Mutating a minibinder against a ribonuclease P protein

A phenylalanine on a lysine-rich helix marks this site on the ribonuclease P protein component from Planctomycetota, beside a sheet bordered by more basic residues. All structures and outcomes here were computed, and none was measured.

Target sequence: MTTYKFSKKSRISSKNDFKAIMDYKLFFRNELMTLYMAPKIRAESRFAVSISSKTAPAAVRNRLKRLAREAFRLSRDEIAGDFDYFIIYSARLSKRADSDINPVRGKKSKMSGGRNNQSASNGIKKITLSEVKRGFVTLAEQGRRRFEKEQNK

Starting 94-residue binder: DEELSFEELDEMYERNVRLTLDAMDAYENYVESGGSEEAFEAFRAAMRRIADNNGTDFDFFDEESSPEEIADRMRDRLDALMDDMYFYGPSPLQ

Computed backbone of the complex, before any changes:
């Protein structure tokens, strides 16, 4: 049988490998995530994602993990295939979950039909695959360029 | 009091991830050793570093428990910490 469980096999056998990715110390941040990168140490480029339970409820975390997985899958033609990648979502995403904190009611108007309230409550839940993919690809390119610059020393 | 910046919060969580992976390594060494005292203490020390980083109570030195019982509780805590991590390889084409 040529059908393999590549994702599960890579996940189980690679947990110490992802420690090695973080220890390589090649990483970049944006408003969504920190991306750690290292040269791959197995035949296949690998991917991991993490998000703190303090950042979002479980359903939102699972959605964000799916978005990161899909961003990696869809970016294969745009990113270097000779790296392992580890996405860690930023704690600032909890600010959008915390935007359901009721704002001070001083001069707040109700005339918006809830548009202003909706934007506060929709922050982390409104993160799109396109945003995650764009952020990931941008950071991955920064990491590749830094790696190549260090190779030429 | 002083609020942590988002960068500081990110750094704390990233440290938690690394310490959690370190503890997984220490647990595997404990299992491979057949439960040696040296590997047990290394596993316990790795779990303490996680608790220190998180500011949580460290509760893995109960004198009424055997090392094996303590190791099981530490593994359970470690499994809970790992719940927020996914490790994927590339998906094969169908």
């Amino acid at each position: 049988m040529t059908t393999y469980k590549f994702s599960k096999k890579s996940r189980i056998s690679s947990k110490n490998d992802f420690k090695a990715i973080m220890d390589y110390k090649l990483f970049f941040r944006n408003e969504l995530m920190t991306l750690y990168m290292a040269p791959k140490i197995r035949a296949e480029s690998r991917f991991a994602v993490s998000i703190s339970s303090k950042t979002a409820p479980a359903a939102v975390r699972n959605r964000l993990k799916r978005l990161a997985r899909e961003a990696f899958r869809l970016s294969r033609d745009e990113i270097a295939g000779d790296f392992d990648y580890f996405i860690i979502y930023s704690a600032r995403l909890s600010k959008r979950a915390d935007s359901d904190i009721n704002p001070v009611r001083g001069k707040k108007s109700k005339m918006s039909g809830g548009r202003n309230n909706q934007s506060a409550s929709n922050g982390i839940k409104k993160i799109t695959l396109s945003e995650v993919k764009r952020g990931f690809v941008t950071l991955a390119e920064q990491g590749r360029r830094r790696f190549e610059k260090e190779q030429n020393k | 009091d002083e609020e942590l910046s988002f960068e500081e919060l990110d750094e704390m969580y990233e440290r938690n991830v690394r310490l959690t992976l370190d503890a997984m390594d220490a647990y595997e060494n404990y299992v491979e050793s057949g439960g040696s005292e040296e590997a047990f203490e290394a596993f316990r020390a790795a779990m303490r570093r996680i608790a220190d980083n998180n500011g949580t109570d460290f509760d893995f030195f109960d004198e009424e428990s055997s090392p094996e019982e303590i190791a099981d509780r530490m593994r359970d805590r470690l499994d809970a910490l790992m719940d927020d991590m996914y490790f994927y390889g590339p998906s094969p084409l169908q």

The binder's first helix lay across the site, and its short strand around Y86 paired with the target's strand at V49.

Round 1 made L21→D, and predicted binding was far weaker. L21, in the first helix, had rested against target K19, whereas the variant could not be placed reliably. A carboxylate was probably a poor substitute for leucine beside the lysine's hydrocarbon stem.

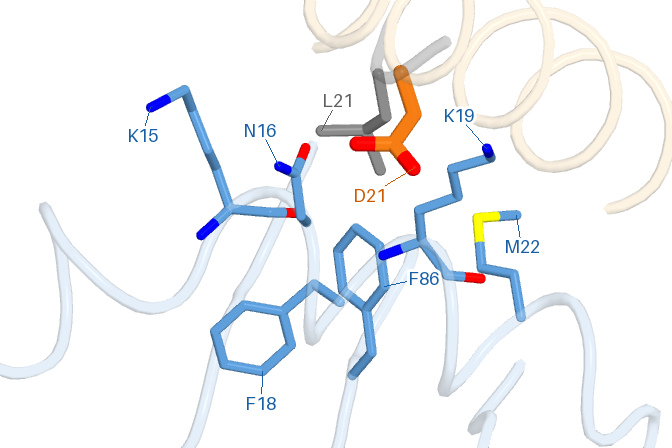
L21→D laid onto the earlier pose near target K15, F18 and K19, with the old side chain gray, the new one orange and target residues blue. Throughout, dashed lines are the polar contacts of just the one model drawn; some don't hold up in repeat predictions, and the text doesn't count them.

In round 2, D10→K/Y13→T/F87→W scored far below the start. In the first helix, D10 had hydrogen-bonded to target S90 and A91, and Y13 to target S50. F87, on the strand, had covered target F18 and A48. No dependable complex emerged, and no single mutation could be blamed.

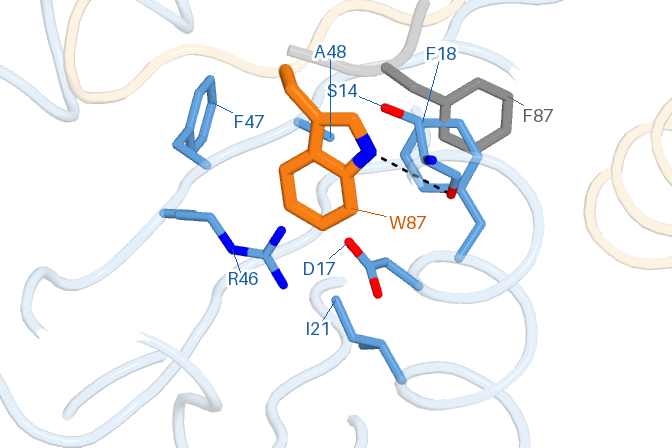
F87→W near target F18, I21 and A48.

F6→D, in round 3, was predicted to be deleterious. Near the start of the first helix, F6 had lain against target R92 and K95. Aspartate still touched R92 and formed a salt bridge with K95, but the binder moved and its Y13 left target S50. The charge pair apparently did not make up for the ring.

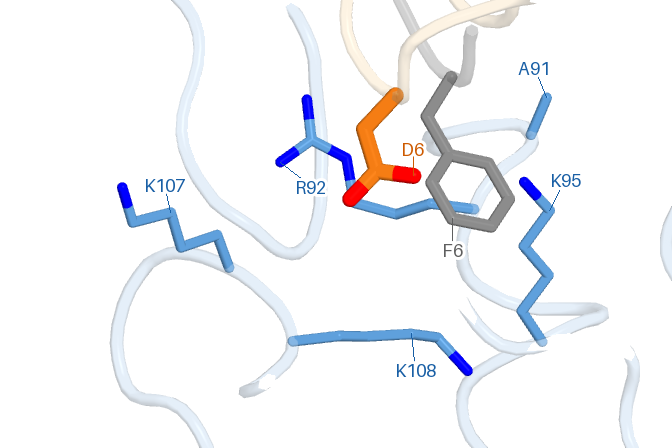
F6→D near target R92 and K95.

Round 4 tried D76→N, which was predicted to be beneficial and was kept. Neither residue at this third-helix position touched the target consistently. The binder settled differently and its M24 left target K15, but the contacts did not explain the gain.

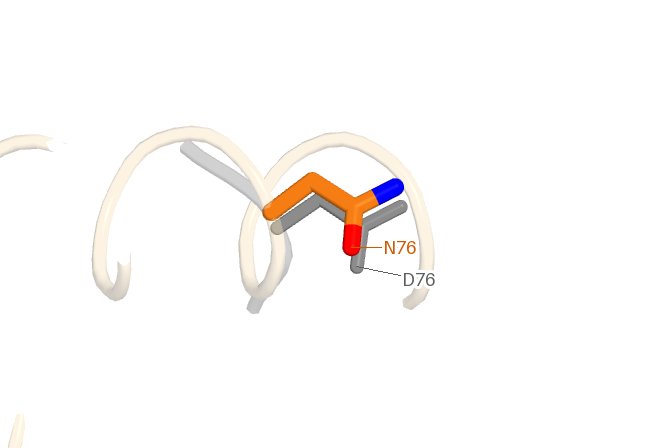
D76→N, with no target residue close enough to draw.

With E14→I in round 5, predicted binding was stronger, and this became the best design so far. The first-helix glutamate had formed a salt bridge with target R29 and hydrogen bonds to T34 and Y36. Isoleucine gave these up while still lying against target T34, Y36 and I88. This patch of sheet seemed to prefer a nonpolar partner, perhaps because burying a charge is costly.

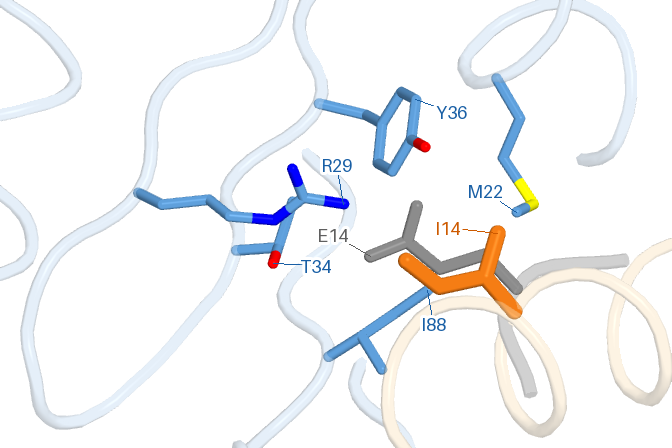
E14→I near target R29, T34, Y36 and I88.

Round 6 introduced V17→P, which scored far below the best design so far. V17 had sat against target M22 and F86, and the variant had no trustworthy placement. Proline lacks a backbone amide hydrogen and probably disrupted the first helix.

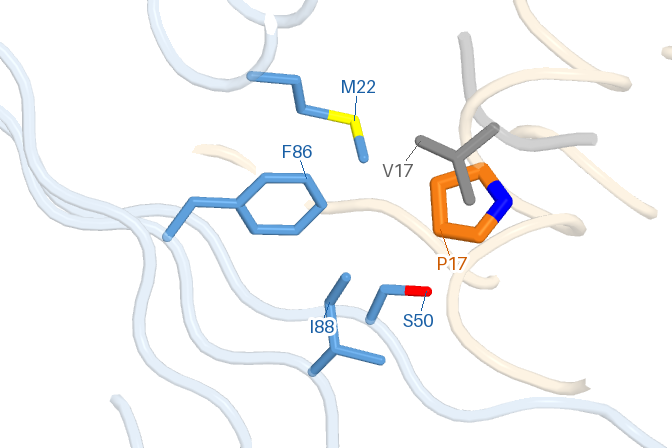
V17→P near target M22, F86 and I88.

Round 7 repeated F6→D, now alongside N76 and I14, and it was predicted to be very harmful. The salt bridge to target K95 formed again, but the binder shifted and both position 6 and L9 lost target A91. Nonpolar cover again seemed to matter more than charge.

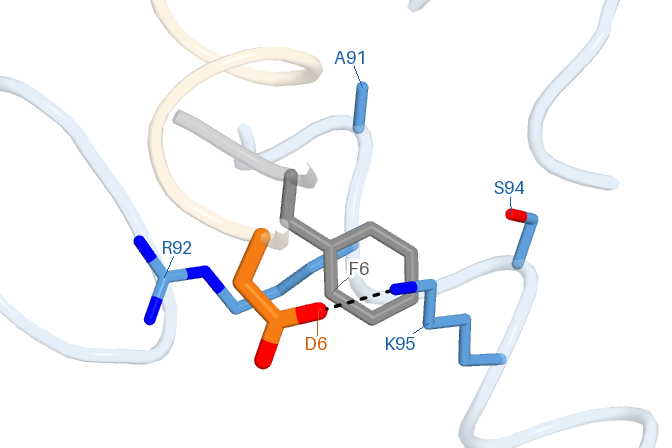
F6→D near target A91, R92 and K95.

The M82→H variant of round 8 was predicted to bind more weakly. M82, in the third helix, had only grazed target I12, and histidine made no lasting contact. The binder moved, gaining contacts with target K15 while its R18 lost a hydrogen bond to the backbone of target M22. That rearrangement may have mattered more than the faint contact itself.

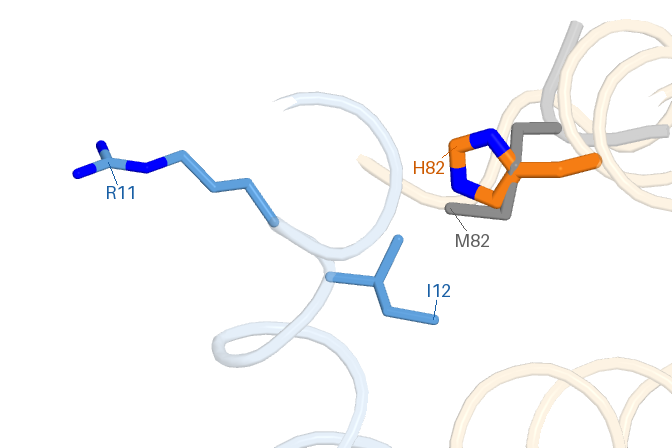
M82→H near target R11 and I12.

Round 9 combined I14→D/R75→M/P92→N, and predicted binding was much weaker. D14 restored the salt bridge to target R29 but lost T34 and I88. Position 75, in the third helix, stayed clear of the target, and N92 in the tail lost proline's contact with target R42. Binder D84 also lost its backbone pairing with target I51. The result fitted a nonpolar preference at position 14 without isolating it.

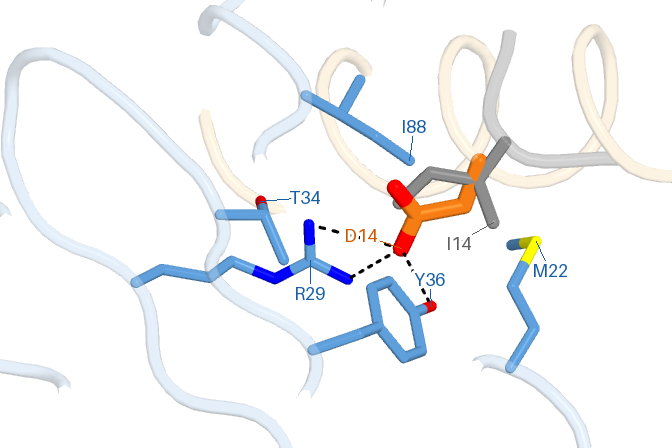
I14→D near target R29, T34, Y36 and I88.

In round 10, F6→L scored far below the best design so far. Leucine still reached target R92 and K95, but it lost A91, as did binder L9, and binder I14 left target Y36. Since both aspartate and leucine fell short, the broad aromatic ring was probably what suited these long basic side chains.

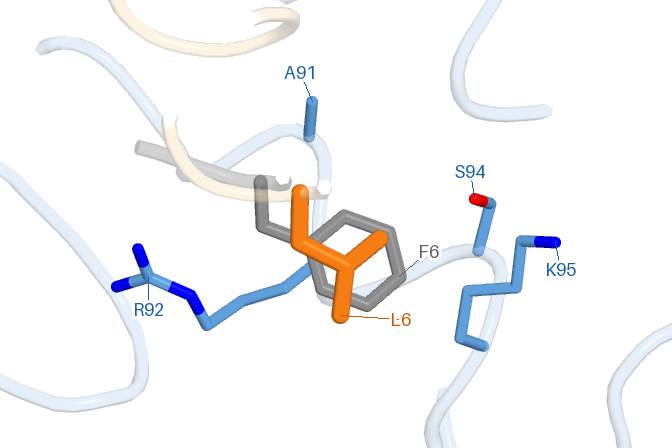
F6→L near target A91, R92 and K95.

Round 11 made Y13→A/Y88→A/P90→E, which was predicted to bind more tightly, and all three were carried forward. A13 gave up tyrosine's contacts with target S50, I51, S52 and I88 and touched S90 instead. Just past the strand, A88 kept the backbone pairing with target F47 and met R69. E90 traded proline's contacts with target R42 and E44 for a hydrogen bond to S14 and a salt bridge with R46. The binder also shifted, bringing its L9 against target R92 and K95. An acid plausibly suited this basic edge, though the credit could not be divided.

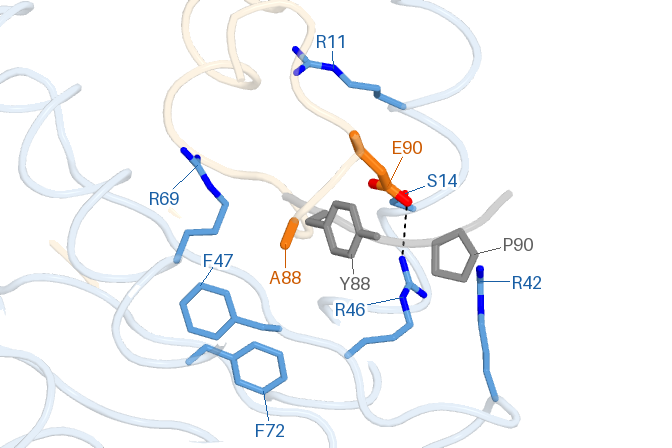
Y88→A/P90→E near target S14, R46, F47 and R69.

E28→D, in round 12, was predicted to be neutral and was not kept. The shorter first-helix acid retained the salt bridge with target K15 and the contact with I12, which may be why small losses elsewhere were tolerated.

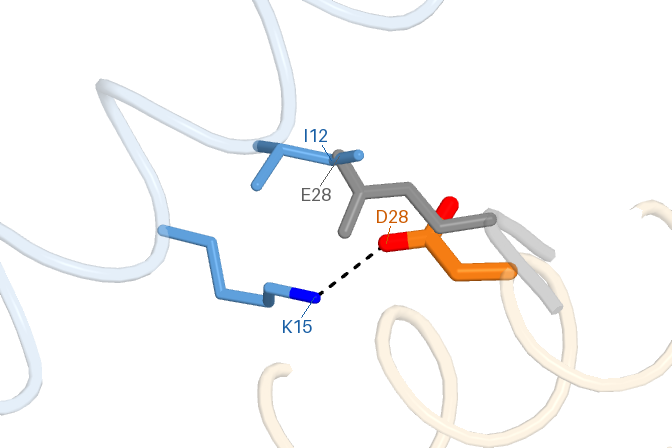
E28→D near target I12 and K15.

For D10→E in round 13, predicted binding was far weaker. Both acids formed salt bridges with target R29 and R92, but glutamate lost the hydrogen bond to S90, and binder D84 lost side-chain contact with target I51. Here length appeared to matter even with the charge unchanged.

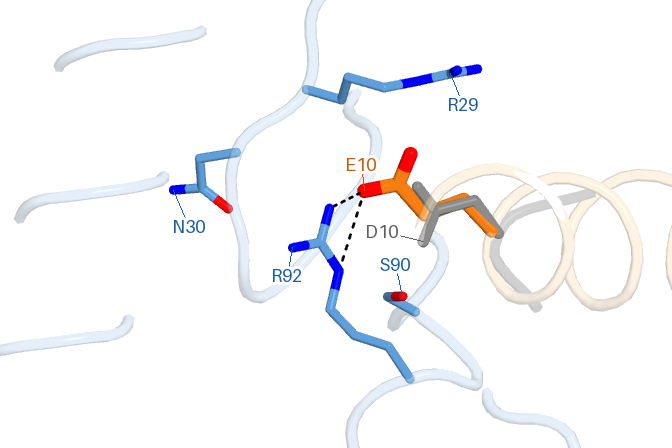
D10→E near target R29, S90 and R92.

Round 14 tested V17→F, which was predicted to be strongly deleterious. The ring kept target M22 and F86 and reached F18 and S50, but lost I88. The binder shifted, and its A13 and M24 left target S90 and I12. The space probably suited valine and was too tight for phenylalanine.

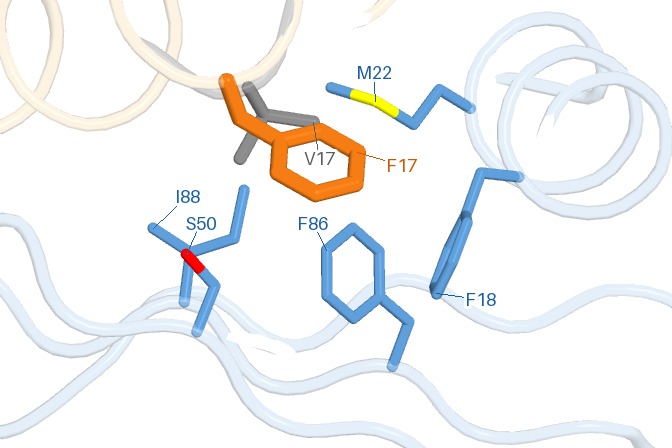
V17→F near target F18, M22, F86 and I88.

In round 15, I14→M/D25→Y/F87→I scored far below the best design so far. M14 exchanged target T34 for Y36. Y25, in the first helix, replaced salt bridges to target K15 and K19 with hydrogen bonds to K15 and N16. F87 had touched target S14, D17, F18, I21, R46 and A48, of which isoleucine kept only F18. Any of these changes could have contributed.

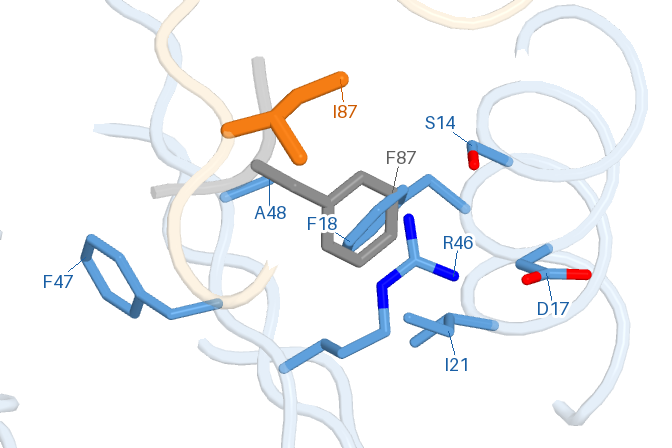
F87→I near target F18, I21, R46 and A48.

The best design overall came from round 11 and carried Y13→A/E14→I/D76→N/Y88→A/P90→E. It scored far above the start, with a confidently predicted interface.

Final sequence: DEELSFEELDEMAIRNVRLTLDAMDAYENYVESGGSEEAFEAFRAAMRRIADNNGTDFDFFDEESSPEEIADRMRNRLDALMDDMYFAGESPLQ

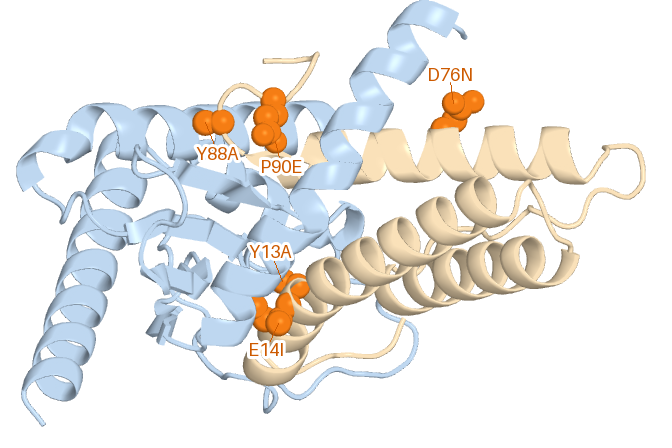
The final complex, with the target pale blue, the binder pale orange and side chains that differ from the start as orange spheres.

For this target, the predictions favored a nonpolar helix face edged with acids. On the binder, that meant an aromatic ring at 6 against target R92, isoleucine at 14 over target T34 and I88, compact valine at 17 beside target M22 and F86, and leucine at 21 by target F18 and K19. Position 10 favored aspartate between target R29 and R92, while either acid served at 28. Methionine at 82 and asparagine at 76 were preferred for less clear reasons.

The favored design also kept its backbone pairing with target F47, V49 and I51. Binder F87, D25, A13, A88 and E90 were supported only by combined mutations. The predictions argued against trading the nonpolar contacts at 6 or 21 for acids, shrinking 6 to leucine, lengthening the acid at 10, and placing proline or a bulky ring at 17.